The surface this binder covers is a patch formed by two helical stretches and their adjoining loops, where nonpolar side chains lie among charged and polar ones. It belongs to a muconolactone isomerase domain-containing protein.

Target sequence: MQFLVLSRRRTNQFSDADFEQLVPSEGAQARHLYSIGFTRQIWHRGDMPGACQVVEAKDEGEVHETLATLPLARAGMLDFEIVPLKPYAGFSLP

The starting minibinder has 87 residues: SPEERKKLEKQLKNAGKLFTMLMGLLTKSLKRLQGQLAKAEAAGGEEAAEEVEDLKEQIAQIQKEMRKVKADYKAESAEIRAKLAAQ

Predicted structure:
Amino acid sequence: MQFLVLSRRRTNQFSDADFEQLVPSEGAQARHLYSIGFTRQIWHRGDMPGACQVVEAKDEGEVHETLATLPLARAGMLDFEIVPLKPYAGFSLP
Amino acid sequence: SPEERKKLEKQLKNAGKLFTMLMGLLTKSLKRLQGQLAKAEAAGGEEAAEEVEDLKEQIAQIQKEMRKVKADYKAESAEIRAKLAAQ
């Protein structure tokens, strides 16, 4: 099952330096989650500091648990919005 | 093998660095919330009581995460050291 995940960096509570110290570890964990098939696509957001990704998981609980392994999430530096996705009905004809 | 030993030693060093960074940042958040809680408790009243409950929950979540960070580091470092000893 696929999910859209929007993250936002809590830049009102943490400095740029706070984020920078975790960037290498964040990147390493993100590469791992991609390699095991959790993260399918990922982008930096163009509207604000954060990321957008499409992930594969059994349910929303697994999405939460897996995202919580990211160093920025563990440090309480991110807010997440998770949207479950369904196949687009317009491509399926009776 | 010398290559596998170097990889494991780097993993152990990186685990320690991550542990220190996470604990530092979580401690920073904890101190901020504890200060906010002290202010809310001193203010009193019905609105302050709701804020106090919310702050206590946030503090508990940070303390829970700090315990998990410690436990994960202990487990990961022990696993890596066991692999190094088997080299």

The binder's first helix lays L18, M21, L22, L25 and L26 against target F14, D18, Q21, L22, P71, R74 and A75. Its second helix offers E65 and D72 to target R74. Below, target residues are always marked as such, and the parent is the best design so far. All structures and binding changes come from a computational model, not from measurement.

## Variant 1

Does L22Y/L25T/K68W bring about stronger binding than the starting design has?

Result: No, predicted binding weakens greatly. In the parent, L22 and L25 together cover target F14, L22, P71 and A75, while K68 sits near the like charge of target R74. The variant cannot be placed reliably, and no single mutation can be blamed.

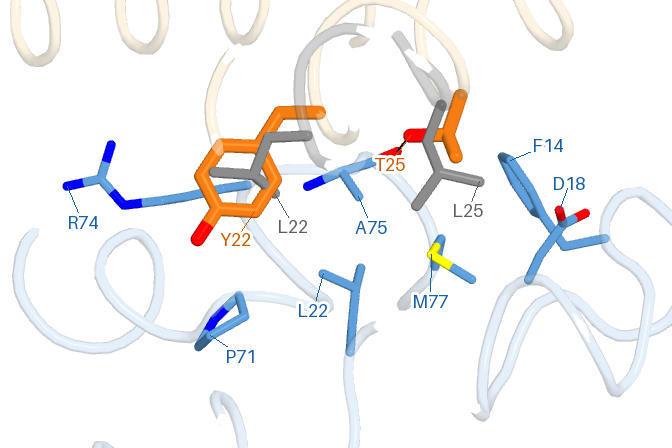
L22Y and L25T near target F14, L22, P71 and A75, with old side chains gray, new ones orange and target residues blue. Dashes in these pictures mark polar contacts in a single prediction; the text counts only contacts that most of the models share.

## Variant 2

Is D72Q a gain, a loss or neutral for binding?

Result: A predicted loss. On the second helix, D72's salt bridge to target R74 becomes a hydrogen bond. E65 also loses its bridge to that arginine, and M21 and R32 each give up a contact. The negative charge probably suits this spot better than a neutral amide.

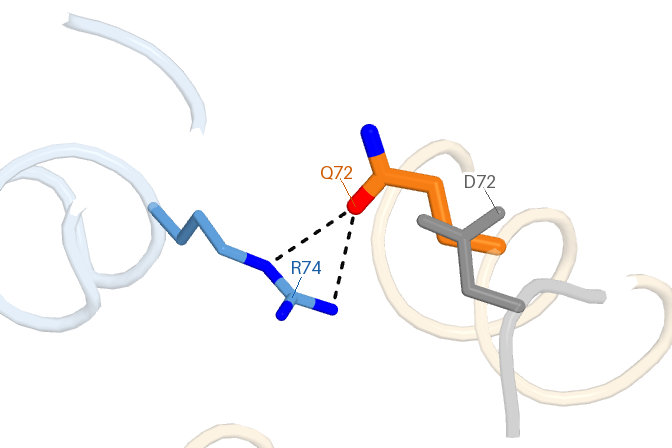
D72Q beside target R74.

## Variant 3

Does S29V/R32K bind the target more tightly than the parent?

Result: No; modelled binding is weaker. V29 rests against target F14, which serine only grazed, but K32 drops arginine's hydrogen bond to target Q13. Among other shifts, L22 leaves target P71 and L25 leaves target A75. These losses may outweigh the new contacts.

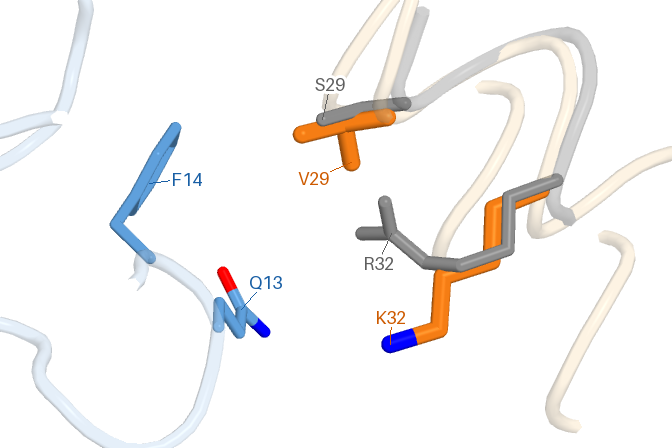
S29V/R32K near target Q13 and F14, with the parent laid onto the new pose.

## Variant 4

S29I: keep or toss, binding-wise?

Result: Toss; computed binding worsens sharply. Where serine just reached target F14, isoleucine leaves the binder without a dependable placement. Its larger, branched side chain may crowd this part of the first helix.

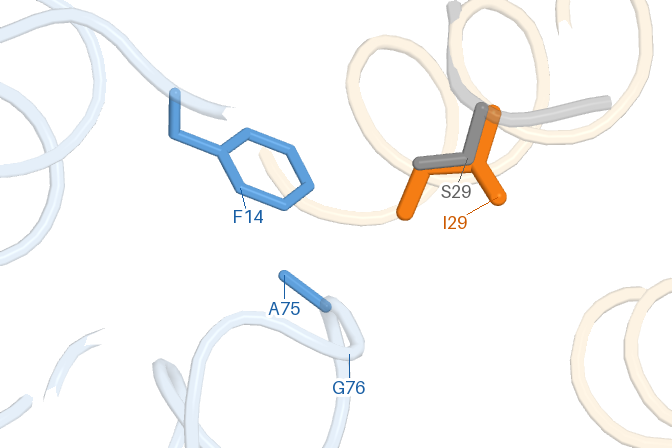
S29I laid onto the parent's pose, near target F14, A75 and G76.

## Variant 5

Should R32L be avoided?

Result: Yes, predicted binding drops. Leucine still touches target Q13 but cannot donate arginine's hydrogen bond, suggesting that this loop prefers a polar partner.

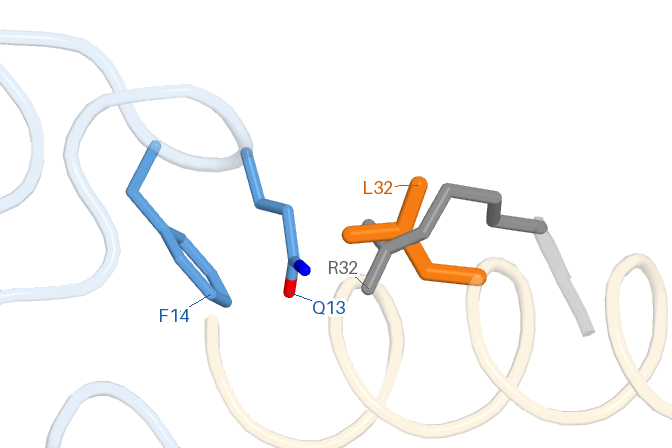
R32L beside target Q13 and F14.

## Variant 6

Does M21H/K28R/E65Q strengthen binding over the parent?

Result: No, binding is predicted to be far weaker. The mutations alter M21, which lies against target Q21 and L22, and two salt bridges, K28 to target D18 and E65 to target R74. No trustworthy pose emerges to show which change matters.

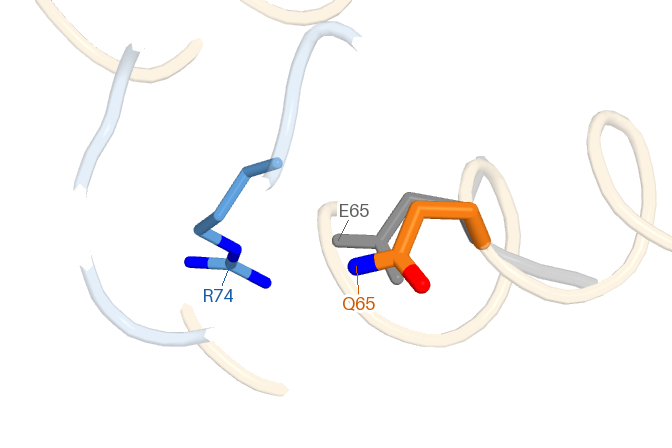
E65Q laid onto the parent's pose, beside target R74.

## Variant 7

How would you label L22Y alone: gain, loss or neutral?

Result: A large computed loss. Binder L22 nestles among target L22, P71 and R74, and with tyrosine the model finds no convincing fit. The ring and its hydroxyl are probably too bulky or too polar here, which could be enough to explain variant 1.

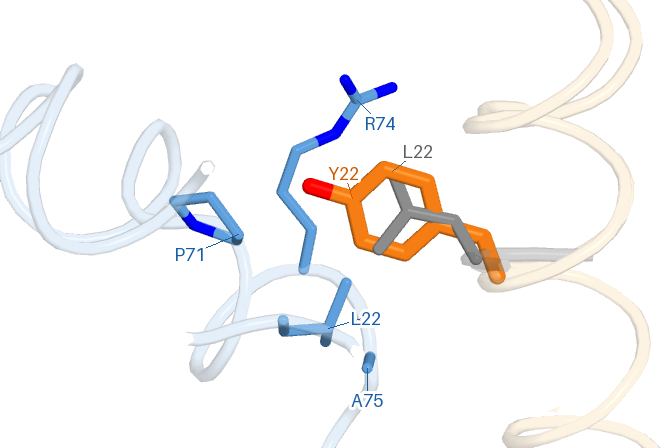
L22Y among target L22, P71, R74 and A75.

## Variant 8

Does L22I/L25M bind more tightly than the parent?

Result: Yes, it is predicted to bind more tightly, and it becomes the parent. I22 keeps target R74 and trades target L22 and P71 for target A75. M25 keeps target F14, D18 and A75, leaves target L22 and reaches target M77. Methionine's long, flexible chain may follow this surface better, though neither mutation is tried alone.

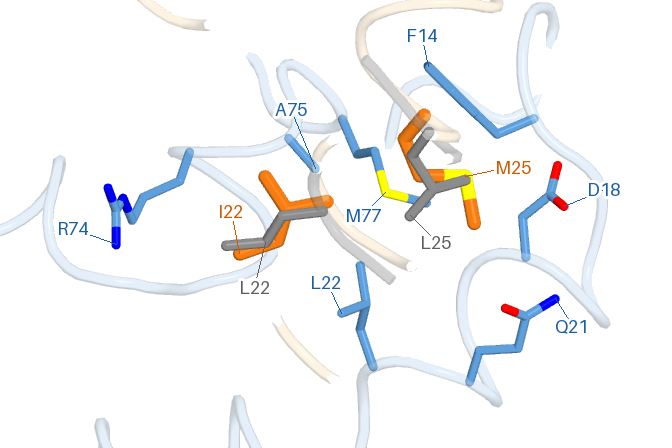
L22I/L25M against target F14, D18, R74, A75 and M77.

## Variant 9

Would you keep or toss M25F/K28L/E65T?

Result: Toss; modelled binding is much worse. F25 sits by target D18, Q21 and L22, abandoning target F14, A75 and M77. L28 cannot form lysine's salt bridge to target D18. T65 meets target A75 while L26 loses it, so both packing and charge pairing may contribute.

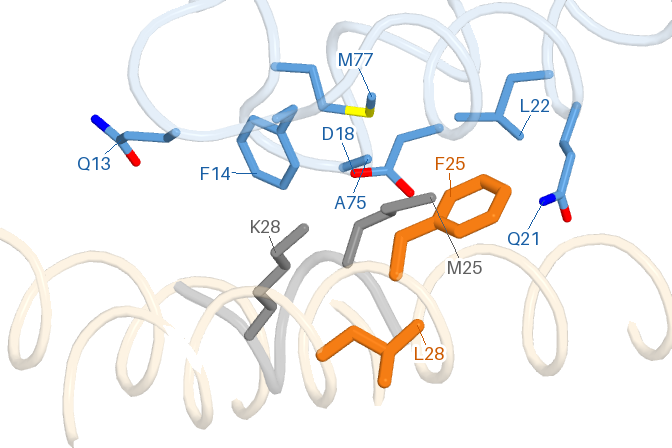
M25F and K28L near target F14, D18, Q21, L22 and M77.

## Variant 10

Is E65W a mutation to avoid?

Result: Yes, expected binding drops steeply. E65 only brushes target R74 in this parent, whereas tryptophan presses against target R74 and G76. However, M25 and L26 both lose target A75, and M25 also loses target F14. Bulk on the second helix seems to unseat the first, despite some new contacts.

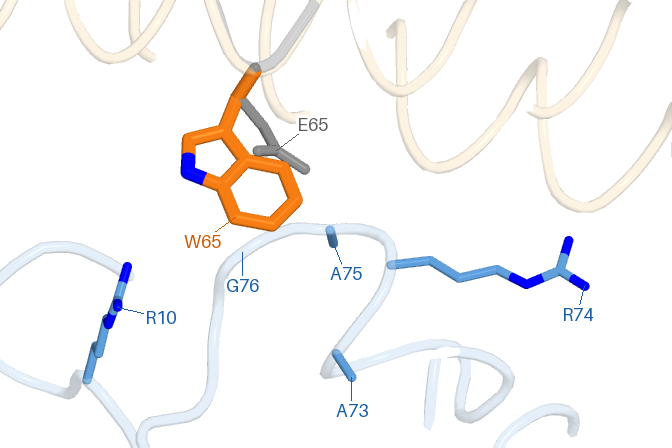
E65W near target R74, A75 and G76, with the parent laid onto the new pose.

## Variant 11

Does F19Y/I22R lead to stronger binding?

Result: No, computed binding weakens greatly, and the pose is uncertain. F19 has no lasting target contact in the parent, while I22 lies against target R74 and A75. A positive charge beside that arginine is the likelier cause, though it is not isolated.

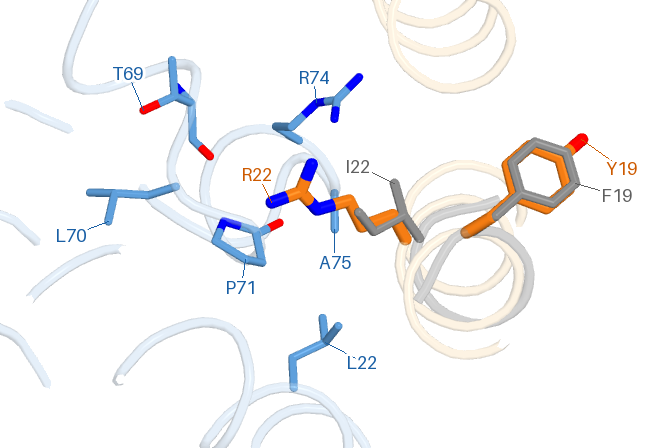
F19Y/I22R laid onto the parent's pose, near target P71, R74 and A75.

## Variant 12

For binding, is M21V a gain, a loss or neutral?

Result: A predicted gain, and V21 is carried forward. Valine touches target Q21 and L22 just as methionine did, so the contacts do not explain the improvement. A compact side chain may simply have less flexibility to lose on binding.

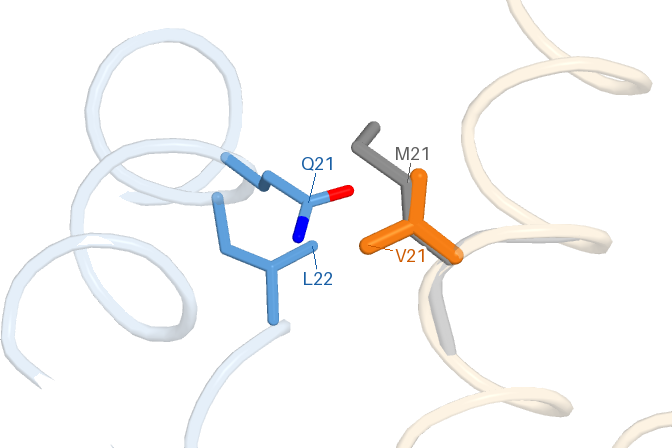
M21V beside target Q21 and L22.

## Variant 13

Does V21S hold the target more tightly than the parent does?

Result: No, modelled binding is essentially unchanged, so valine stays. Serine still contacts target L22 and hydrogen-bonds to target Q21, while E65 regains its salt bridge to target R74. These polar contacts may offset the smaller nonpolar surface.

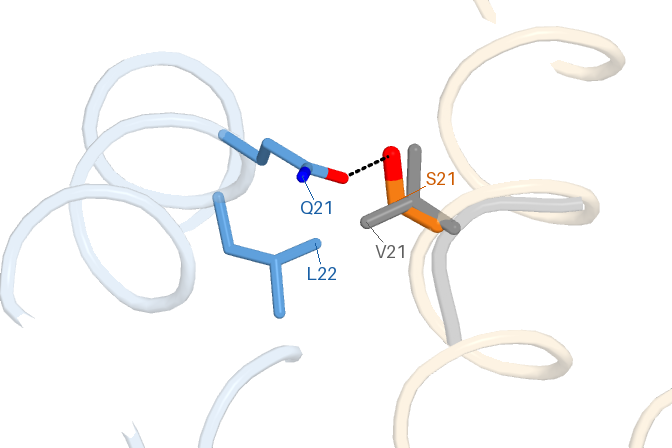
V21S beside target Q21 and L22.

## Variant 14

E9L/K39E/E65Q: keep or toss?

Result: Toss; predicted binding is far worse. Positions 9 and 39 make no lasting target contact before or after. Q65 hydrogen-bonds to the backbone of target R74 and leans on target A75 and G76, while M25 and L26 lose target A75. The rearrangement resembles variant 10, but its cause is unresolved.

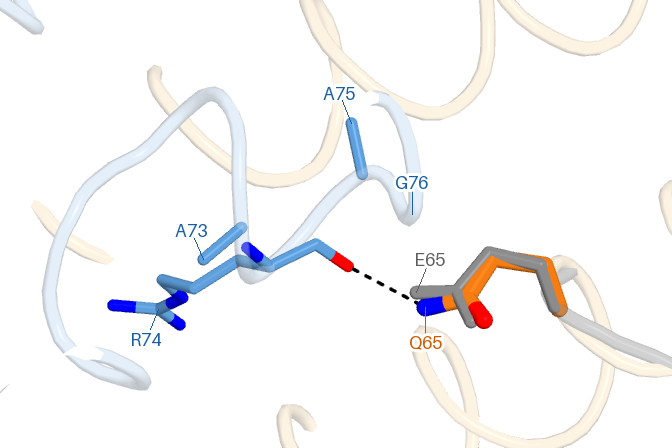
E65Q near target R74, A75 and G76, with the parent laid onto the new pose.

## Variant 15

Should G24K/S29G/E65Q be avoided?

Result: No, it boosts predicted binding, and all three mutations enter the parent. K24 grazes target Q21 as V21 loses that contact, and G29, like serine, scarcely reaches target F14. Q65 again bonds to the backbone of target R74, this time with M25 and L26 still on target A75. That may explain the contrast with variant 14, but the credit belongs to the trio.

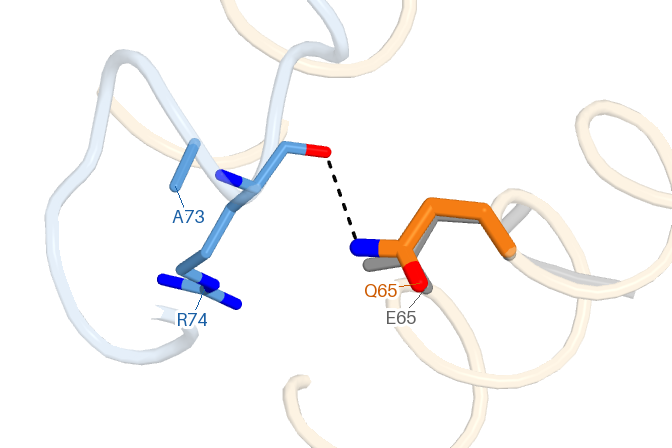
E65Q beside target A73 and R74.

## Variant 16

Does L18W bring about stronger binding than the parent's?

Result: No, computed binding weakens. Tryptophan settles on target L22 and S25, which leucine only skimmed, and the helix gains contacts with target N12 and Q13 farther along. Yet V21 loses target L22, so the large ring may displace more useful packing.

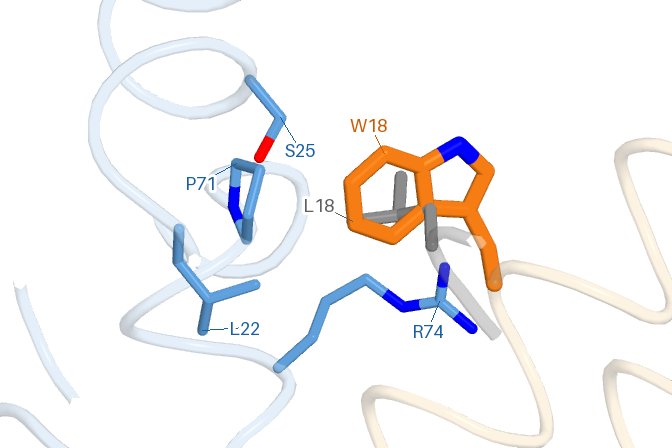
L18W near target L22, S25, P71 and R74.

## Variant 17

Is I22K/L26F/G29D a gain, a loss or neutral?

Result: A large predicted loss, with no reliable pose. In the parent's arrangement, lysine would face target R74, a larger ring would meet target A75, and aspartate would lie near nonpolar target F14. Any of these could be responsible.

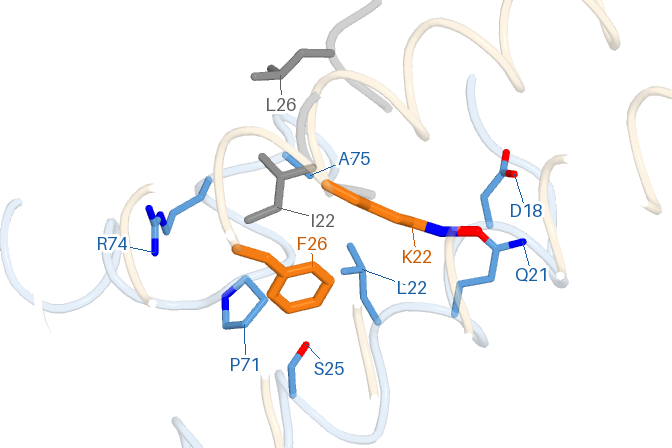
I22K and L26F near target L22, P71, R74 and A75.

## Variant 18

Does G29V/Q65R bind more tightly than the parent?

Result: No, expected binding is about the same, and the parent stays. V29 gains packing against target F14 and D18. R65 trades the backbone hydrogen bond for contact with target A75 and G76, near the like charge of target R10. M25 and L26 lose target A75, and R32 replaces K28 in pairing with target D18. Gains and losses appear to cancel.

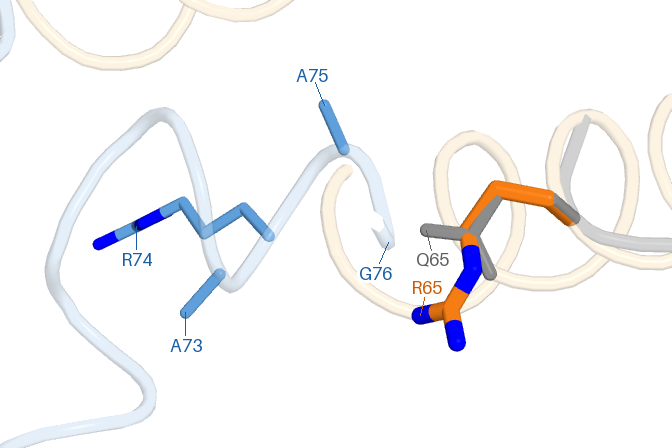
Q65R near target R74, A75 and G76, with the parent laid onto the new pose.

## Variant 19

I22R/K24E/M25W: keep or toss, binding-wise?

Result: Toss; modelled binding worsens greatly, and no credible placement remains. Arginine again replaces the isoleucine beside target R74, position 24 reverses charge near target Q21, and rigid tryptophan replaces the methionine fitted among target F14, A75 and M77. Repulsion and crowding are plausible but cannot be separated.

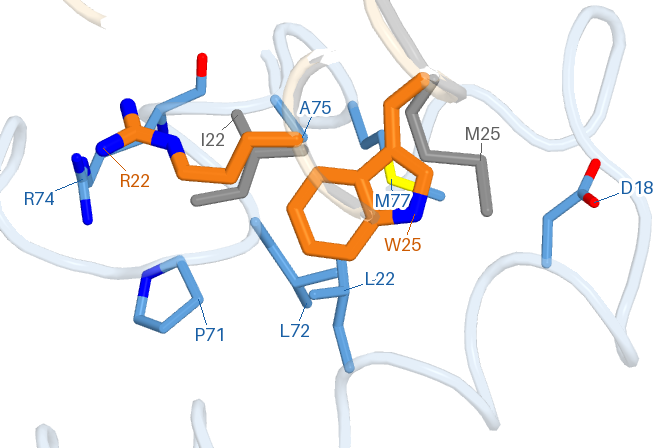
I22R and M25W laid onto the parent's pose, near target D18, R74, A75 and M77.

## The final design

The best design is variant 15, carrying M21V/L22I/G24K/L25M/S29G/E65Q relative to the start. Its predicted binding is far better than the starting design's, and its interface is modelled with confidence.

Final sequence: SPEERKKLEKQLKNAGKLFTVIMKMLTKGLKRLQGQLAKAEAAGGEEAAEEVEDLKEQIAQIQKQMRKVKADYKAESAEIRAKLAAQ

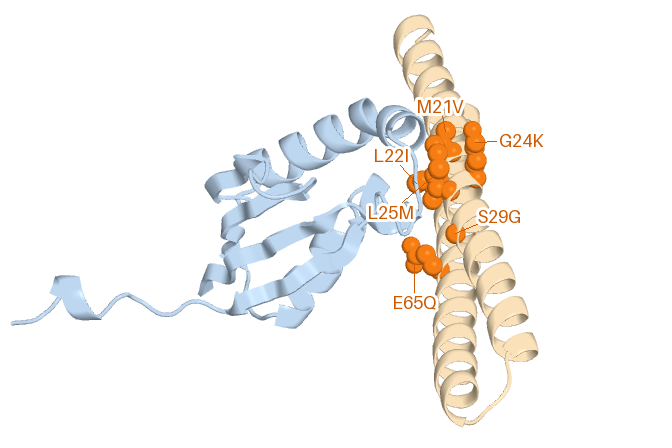
The final complex, with the target pale blue, the binder pale orange and side chains that differ from the start as orange spheres.

## What this target wants

The predictions favor moderately sized nonpolar side chains along the first helix: I22 against target R74 and A75, flexible M25 spanning target F14, D18, Q21, A75 and M77, and L26 on target A75. Position 21 does well with a small residue, valine or serine, beside target L22.

Around this core, they favor polar partners: a positive charge for target D18, supplied by K28, arginine at 32 for target Q13, and aspartate over glutamine at 72 for target R74. Q65 can bond to that arginine's backbone, although it accompanies a predicted gain only with G24K/S29G.

They disfavor tyrosine at 22, isoleucine at 29, leucine at 32 and tryptophan at 18 or 65. Positive charges at 22 and aromatic rings at 25 also fare badly, though they are seen only in combinations. New contacts that come with positions 25 and 26 leaving target A75 never yield a predicted improvement here.